Our starting design is a 68-residue minibinder, and its target is an SIS domain-containing protein from a Thermoplasmatota archaeon. Every structure and outcome here is computed, with binding effects predicted from modelled interfaces rather than measured.

The target sequence: MLVDSVEHILDSIEYSFENLNCESIEETVEILTASNNIFVYGSGRSGLVGRTFAMRLMQLGLDSFFIGETITPAVKPGNCVFFVSKTGETQTAIQAAEIVKSRVNESNIIVLTASPESTLAGLGDVVIFLEGFGSEKNKKLAPLGTLFEDTAMIFLDGLIAVLMDELGEYEEDMKVRHPILI

The starting design: GDEERAAEVEALAADGDLSEDDAQYLQSLAHYFGERADDDEDDKDALYYFSRALMAVFDYYQELAKNQ

Predicted starting complex, target first:
Amino acid sequence: MLVDSVEHILDSIEYSFENLNCESIEETVEILTASNNIFVYGSGRSGLVGRTFAMRLMQLGLDSFFIGETITPAVKPGNCVFFVSKTGETQTAIQAAEIVKSRVNESNIIVLTASPESTLAGLGDVVIFLEGFGSEKNKKLAPLGTLFEDTAMIFLDGLIAVLMDELGEYEEDMKVRHPILI
Amino acid sequence: GDEERAAEVEALAADGDLSEDDAQYLQSLAHYFGERADDDEDDKDALYYFSRALMAVFDYYQELAKNQ
């Protein structure tokens, strides 16, 4: 059972990565490296994935914040707001995105989702589509959003490696910024 | 409980002159109602208070930035 579940999850991740859209990833890297502040949001386990991403961004020397849990600076034009939502129908994420769009001219909204036709994706300037999570058989080996969340986690760690290269930041540089309390 | 937290959201969101302590408390209320709304998508009151609180916190920090 354990090995079967792990293999199922890994197969799903591999499938998703074989189908990635390079242009959306390139746009994402450009936005993230050009943004003064990066605001991250997600709910439940997608929110936990988002928090790990925000931590790595901070370690890279990018000013990153998780909406609703930390004291955040104002969102300004040219800032990035990055959402993680499997369904793209997470109501709190949609409300947060709409608040940003109503209050900030020219923000860059990025949506990491399995649902490119969703409400949240429609609010995004860039949509990163992770594909391959529609099988009903998966519930016994990976319940709920597990396949998406694990794929998103590994995707975002890979994106951090791309950002390390783009920024000239390596493990020793990031280690200096590692929070002492974690 | 929830009725008291909801009343505090309305009172703080209606206040155009929040302190930083009020904004931080309001942010904690947004988190509380956001978790409730995520746990029960039929709880439209929780979603409303999440949105109300988050908008007020957002507006506080936007206004603070204008004065820097």

The binder sits on the target through its second and third helices. From helix 2, Gln24 and Gln27 meet the target loop around Gly68 and Ile71, while Asp38 hydrogen-bonds to the target's Ser43 and Thr92. Helix 3 lays Leu47, Phe50, Ser51, Leu54 and Met55 along the target helix running from Gln91 to Arg103. Further along, the binder's Phe58 lies among hydrophobic side chains, and its Asp59 forms a salt bridge with Arg103.

We compare each trial with the parent sequence, the best design up to that point. Mutations always refer to the binder.

## Trial 1: positions 41 and 58

Introduce E41R/F58Y and what you get is a predicted decline in binding. Arg41, in a binder loop, only grazes the target's Gln91. Tyr58 keeps Val75, Arg103 and Val104 but loses phenylalanine's contacts with Ile99 and Val100. A hydroxyl may suit that greasy patch poorly, though we cannot separate the two mutations.

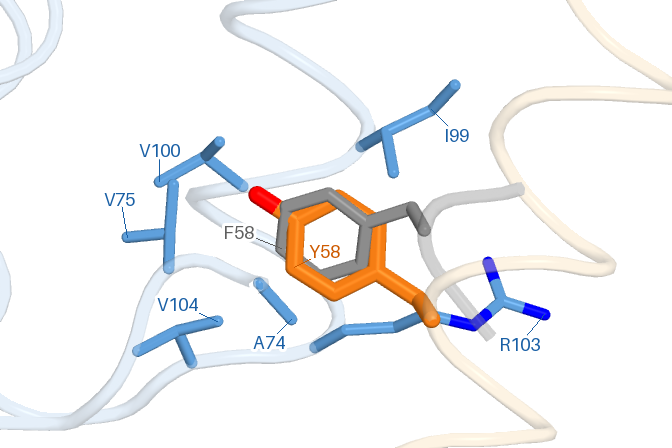
F58Y beside Val75, Ile99, Val100, Arg103 and Val104, with the old side chain gray, the new one orange and target residues blue. Each close-up shows one of several predicted models, with close polar atoms joined by dashes; a bond that most other predictions lack is treated as absent in the text.

## Trial 2: positions 44 and 51

Next comes K44P/S51L, and predicted binding worsens sharply. Lys44 has no steady target contact, while Ser51 hydrogen-bonds to the target's Gln95. The variant cannot be placed reliably, so we can only infer the cause: proline may disturb helix 3, and leucine cannot make serine's bond.

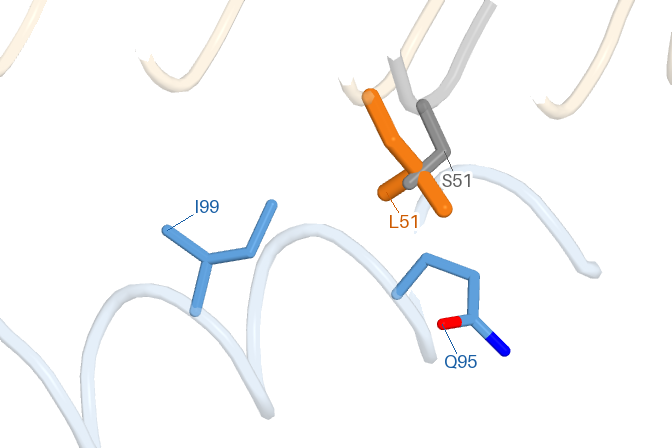
S51L with the target's Gln95 and Ile99.

## Trial 3: positions 54 and 59

For L54M/D59K, the model gives severely impaired binding. In the parent, Leu54 nestles against the target's Ile67, Ala96 and Ile99, and Asp59 pairs with Arg103. No dependable pose emerges, but lysine would put a positive charge beside that arginine, a plausible penalty.

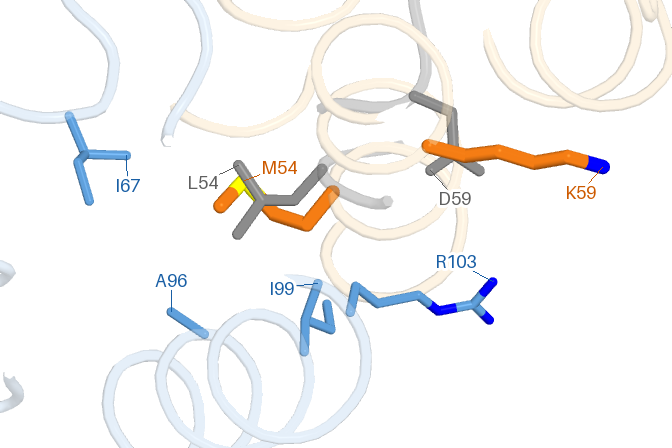
L54M/D59K with the target's Ile67, Ala96, Ile99 and Arg103.

## Trial 4: positions 41 and 59

Relative to the parent sequence, E41D/D59F makes a far poorer predicted binder, again with an uncertain pose. Glu41 has no steady contact to lose, whereas phenylalanine at 59 forfeits the salt bridge to the target's Arg103. Losing that acid may be what this trial and the previous one both suffer from.

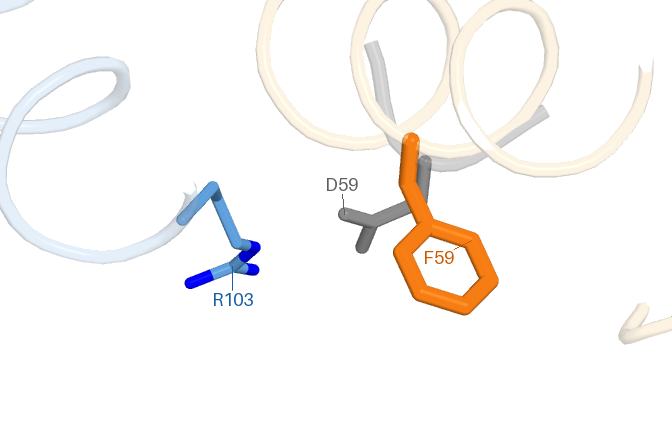
D59F near the target's Arg103, with the variant laid onto the earlier design's pose.

## Trial 5: positions 38 and 44

Introduce D38A/K44D and predicted binding declines. Alanine cannot make Asp38's hydrogen bonds to the target's Ser43 and Thr92, while the charge reversal at 44 falls outside the steady contacts. Those bonds are the natural suspect, but we have no trustworthy pose to check.

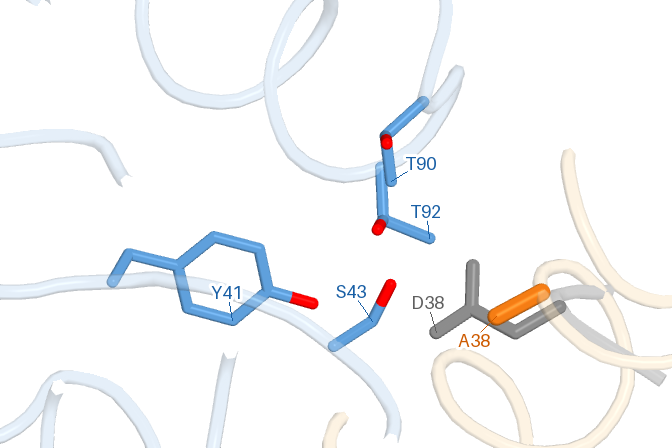
D38A with the target's Tyr41, Ser43, Thr90 and Thr92.

## Trial 6: positions 38 and 58

With D38N/F58Y, predicted binding roughly holds. Asn38 keeps the hydrogen bond to the target's Thr92 and trades the one to Ser43 for Tyr41, suggesting that a neutral polar group can serve here. Tyr58 again loses Ile99 and Val100, but now hydrogen-bonds to the backbone of Val75.

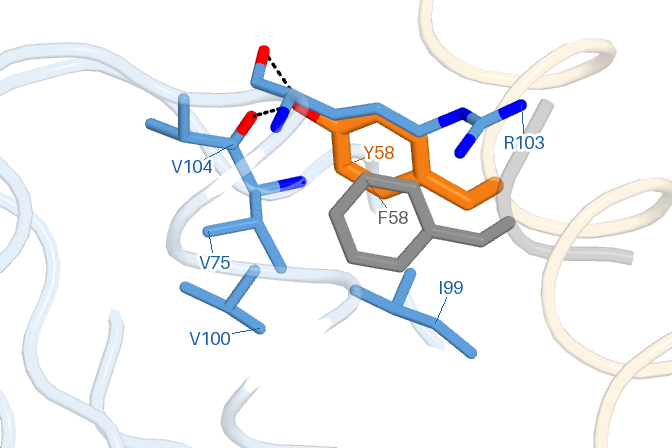
F58Y with the target's Val75, Ile99, Val100, Arg103 and Val104.

## Trial 7: positions 27 and 55

The model's answer for Q27S/M55I is essentially unaltered binding. The shorter Ser27 gives up glutamine's hydrogen bond to the target's Thr70 backbone, and Ile55 keeps Ile99 but lets go of Arg103. A new backbone hydrogen bond from the binder's Glu41 to Gln91 may compensate. The parent stays.

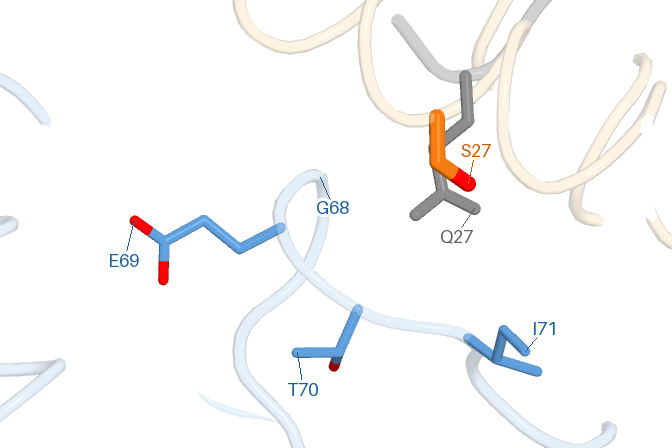
Q27S beside the target loop from Gly68 to Ile71.

## Trial 8: positions 30 and 50

Relative to the parent sequence, A30I/F50Y makes a better predicted binder. Where Ala30 has no steady contact, isoleucine reaches the target's Gly68, whose lack of a side chain leaves room to approach. Tyr50 keeps phenylalanine's contacts with Thr92 and Gln95 and adds a hydrogen bond to the Thr92 backbone. Either could help, and both go forward in the new parent.

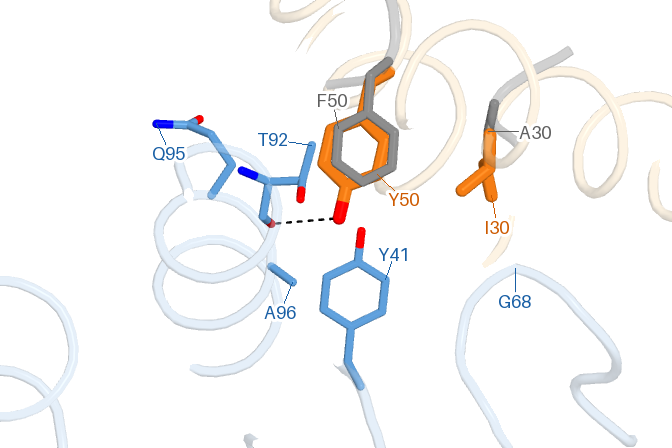
A30I/F50Y with the target's Tyr41, Gly68, Thr92, Gln95 and Ala96.

## Trial 9: positions 17 and 58

Introduce D17N/F58V and you get a predicted improvement. Loop position 17 has no steady contact before or after. In this parent, Phe58 rests against the target's Phe39, Val100 and Val104; valine merely brushes Ile99, Arg103 and Val104, while the binder's Gln62 gains contact with Val104. The contacts do not readily explain the gain. Both mutations are carried forward.

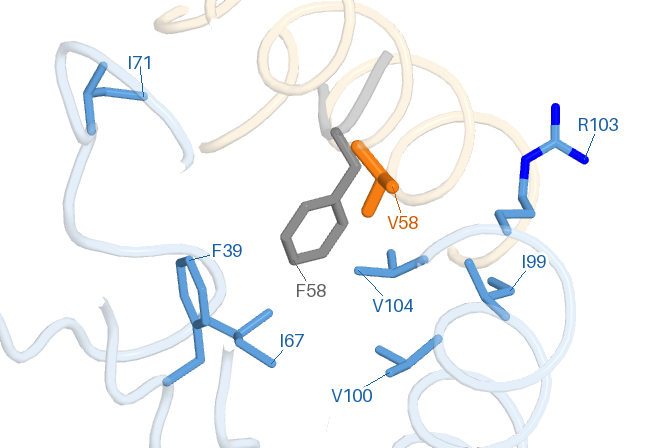
F58V amid the target's Phe39, Ile99, Val100, Arg103 and Val104.

## Trial 10: positions 20, 24 and 47

We turn to E20Q/Q24M/L47A, and predicted binding falls steeply. Both helix 2 positions lose touch with the target's Ile71. Ala47 makes a backbone hydrogen bond to Gln95 but gives up leucine's packing against Gln91, Thr92 and Gln95, and the binder's Ser51 loses its hydrogen bond. The interface seems to loosen on both helices.

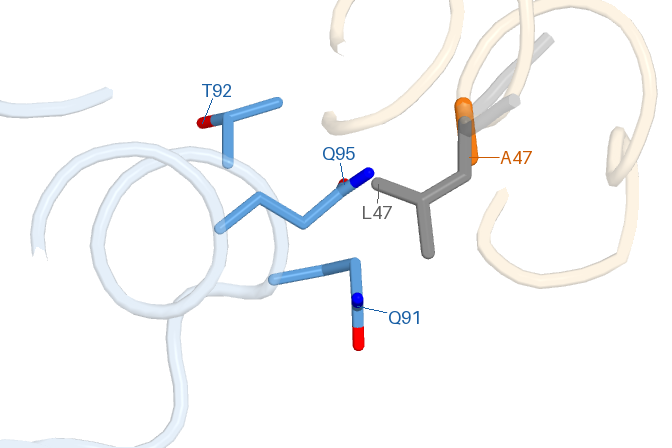
L47A with the target's Gln91, Thr92 and Gln95.

## Trial 11: positions 38, 47 and 61

Modelling D38E/L47H/Y61F gives greatly impaired binding. Glu38, one carbon longer, loses the hydrogen bonds to the target's Ser43 and Thr92. His47 bonds to Gln95 but leaves Thr92, and Phe61 drops tyrosine's bond to the Thr72 backbone. The weakened hold around Thr92 may matter, though no mutation is isolated.

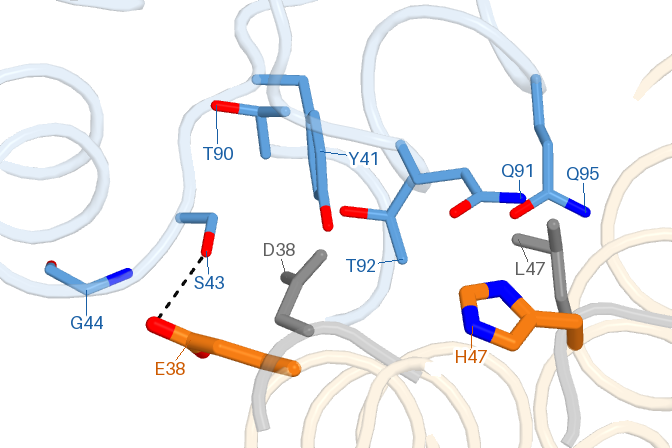
D38E/L47H with the target's Ser43, Gln91, Thr92 and Gln95.

## Trial 12: positions 51 and 65

Against the parent sequence, S51A/A65L is predicted to bind far more poorly, and its placement is unreliable. Ala51 lacks the hydroxyl that bonds to the target's Gln95. Leu65 adds bulk where alanine already touches Val75, so crowding may contribute too.

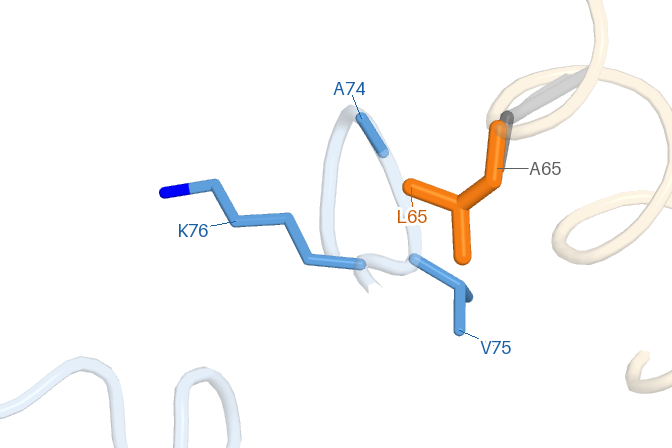
A65L near the target's Ala74, Val75 and Lys76, with the variant laid onto the earlier design's pose.

## Trial 13: positions 54 and 64

Introduce L54F/L64F and the prediction is a large decline. Phe54 keeps leucine's contacts with the target's Ala96 and Ile99 and adds Ile67 and Val100, while Phe64 loses a light touch on Ala74. Extra contact need not mean better fit; perhaps the ring at 54 is too large.

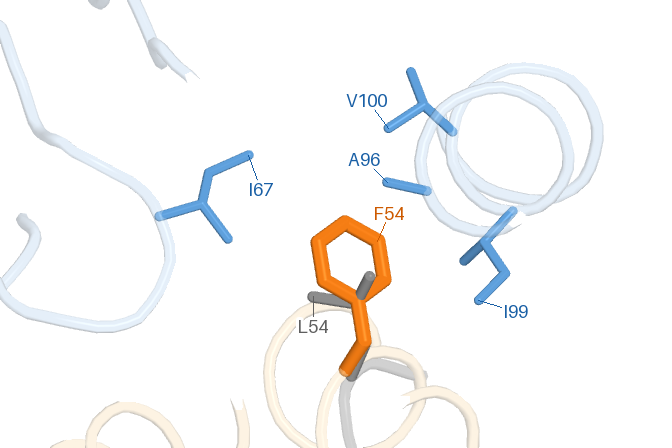
L54F with the target's Ile67, Ala96, Ile99 and Val100.

## Trial 14: positions 37 and 64

For A37K/L64Y, predicted binding worsens greatly. In the parent, Ala37 just reaches the target's Thr92, and Leu64 just reaches Ala74. A long charged chain or an aromatic ring may not fit these margins, but without a credible pose that remains a guess.

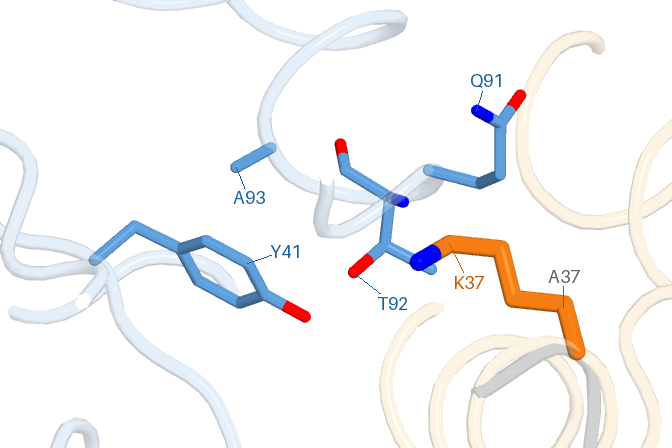
A37K near the target's Tyr41, Gln91, Thr92 and Ala93, with the variant laid onto the earlier design's pose.

## Trial 15: positions 47 and 65

The model reports impaired binding for L47V/A65L. Valine still meets the target's Gln91 but no longer Thr92 or Gln95, and Leu65 moves from Val75 to Lys76. The binder's Asp38 also loses Thr92. Gains elsewhere, including a bond from Gln62 to the Val75 backbone, apparently do not compensate.

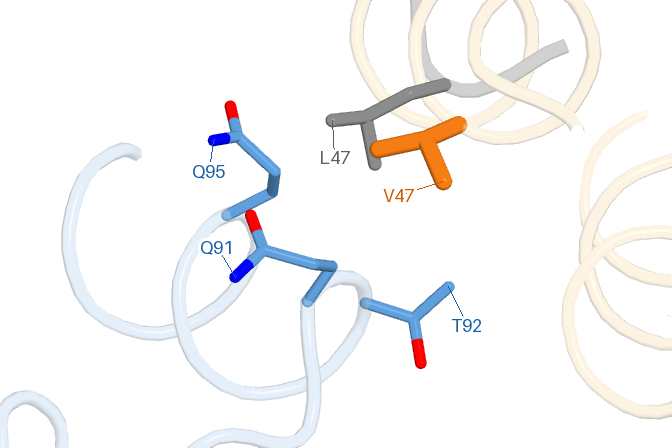
L47V with the target's Gln91, Thr92 and Gln95.

## Trial 16: positions 20, 50 and 61

Relative to the parent sequence, E20W/Y50L/Y61E makes a poorer predicted binder. Trp20 still only skims the target's Ile71, Leu50 loses the bond to the Thr92 backbone, and Glu61 adds one to Thr72. The whole pose shifts, costing the binder's Asp38 its hydrogen bonds and Ile30 its contact with Gly68, which may outweigh the gains.

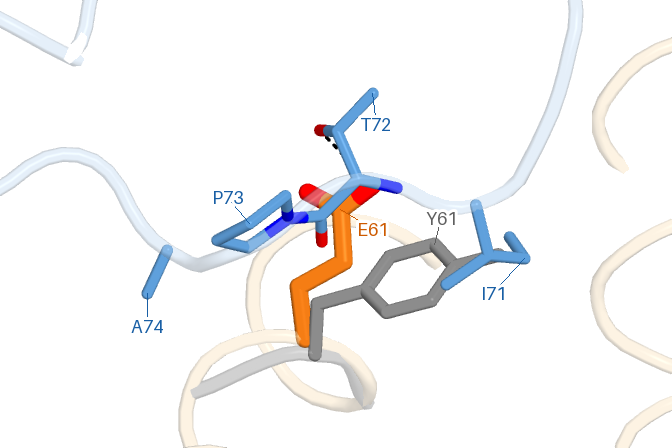
Y61E beside the target's Ile71 to Ala74, with the old binder laid onto the new pose.

## Trial 17: positions 38, 61 and 65

Introduce D38A/Y61F/A65I and predicted binding drops. Phe61 and Ile65 spread further over the target loop, both reaching Ala74. But Ala38 loses the hydrogen bonds to Ser43 and Thr92, and Phe61 the one to Thr72. Added hydrophobic contact seems not to repay those polar losses.

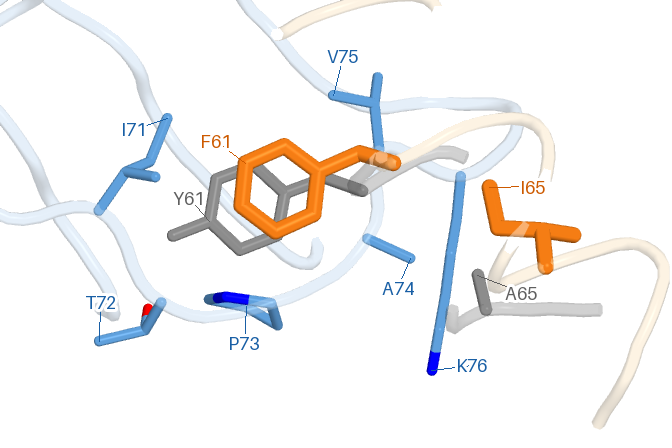
Y61F/A65I along the target loop from Ile71 to Lys76.

## Trial 18: positions 27, 50 and 61

With Q27N/Y50F/Y61G, predicted binding improves. Asn27 gives up the bond to the target's Thr70 backbone and lies against Gly68 and Thr72. Phe50 loses its hydroxyl bond and sits against Tyr41 and Thr92. Gly61 forfeits tyrosine's contacts with Ile71 and Thr72 but forms a backbone-to-backbone hydrogen bond with Val75. The binder's Tyr60, Leu64 and Ala65 gain contacts along that loop, so removing the ring may let helix 3 settle closer. All three mutations are kept.

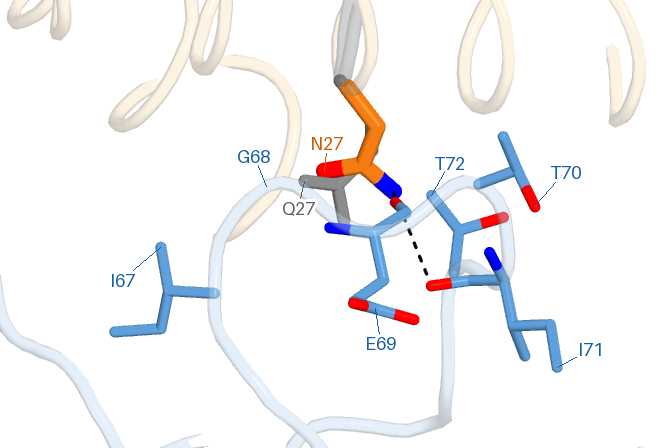
Q27N beside the target loop from Ile67 to Thr72.

## What this target wants

That last design is the best overall, with a confidently modelled interface and far better predicted binding than the start. It carries D17N/Q27N/A30I/F58V/Y61G, with position 50 back to phenylalanine.

The final sequence: GDEERAAEVEALAADGNLSEDDAQYLNSLIHYFGERADDDEDDKDALYYFSRALMAVVDYGQELAKNQ

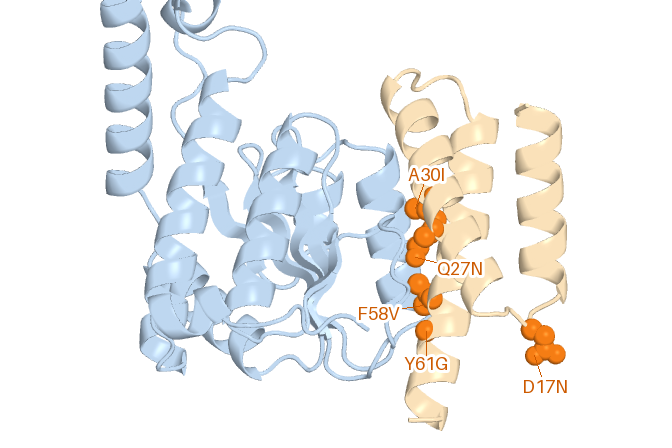
The final complex, with the target pale blue, the binder pale orange and side chains that differ from the start as orange spheres.

Because mutations always come in groups, the lessons for single positions are inferences. Along the target helix, the predictions favor leucine at binder position 47 against Gln91, Thr92 and Gln95, an aromatic ring at 50 beside Thr92, and leucine at 54 against Ala96 and Ile99. They also favor three polar anchors: a short hydrogen-bonding side chain at 38, aspartate or perhaps asparagine, for Ser43 and Thr92; serine at 51 for Gln95; and aspartate at 59 for Arg103.

Facing the target's Gly68, the best design has isoleucine at 30 and asparagine at 27. Toward the end of helix 3, the predictions favor small residues: valine at 58, and glycine at 61 and alanine at 65 beside Val75 and Lys76. They argue against stripping the polar anchors, shortening Leu47, placing aromatic rings at 54 or 64, or enlarging Ala65.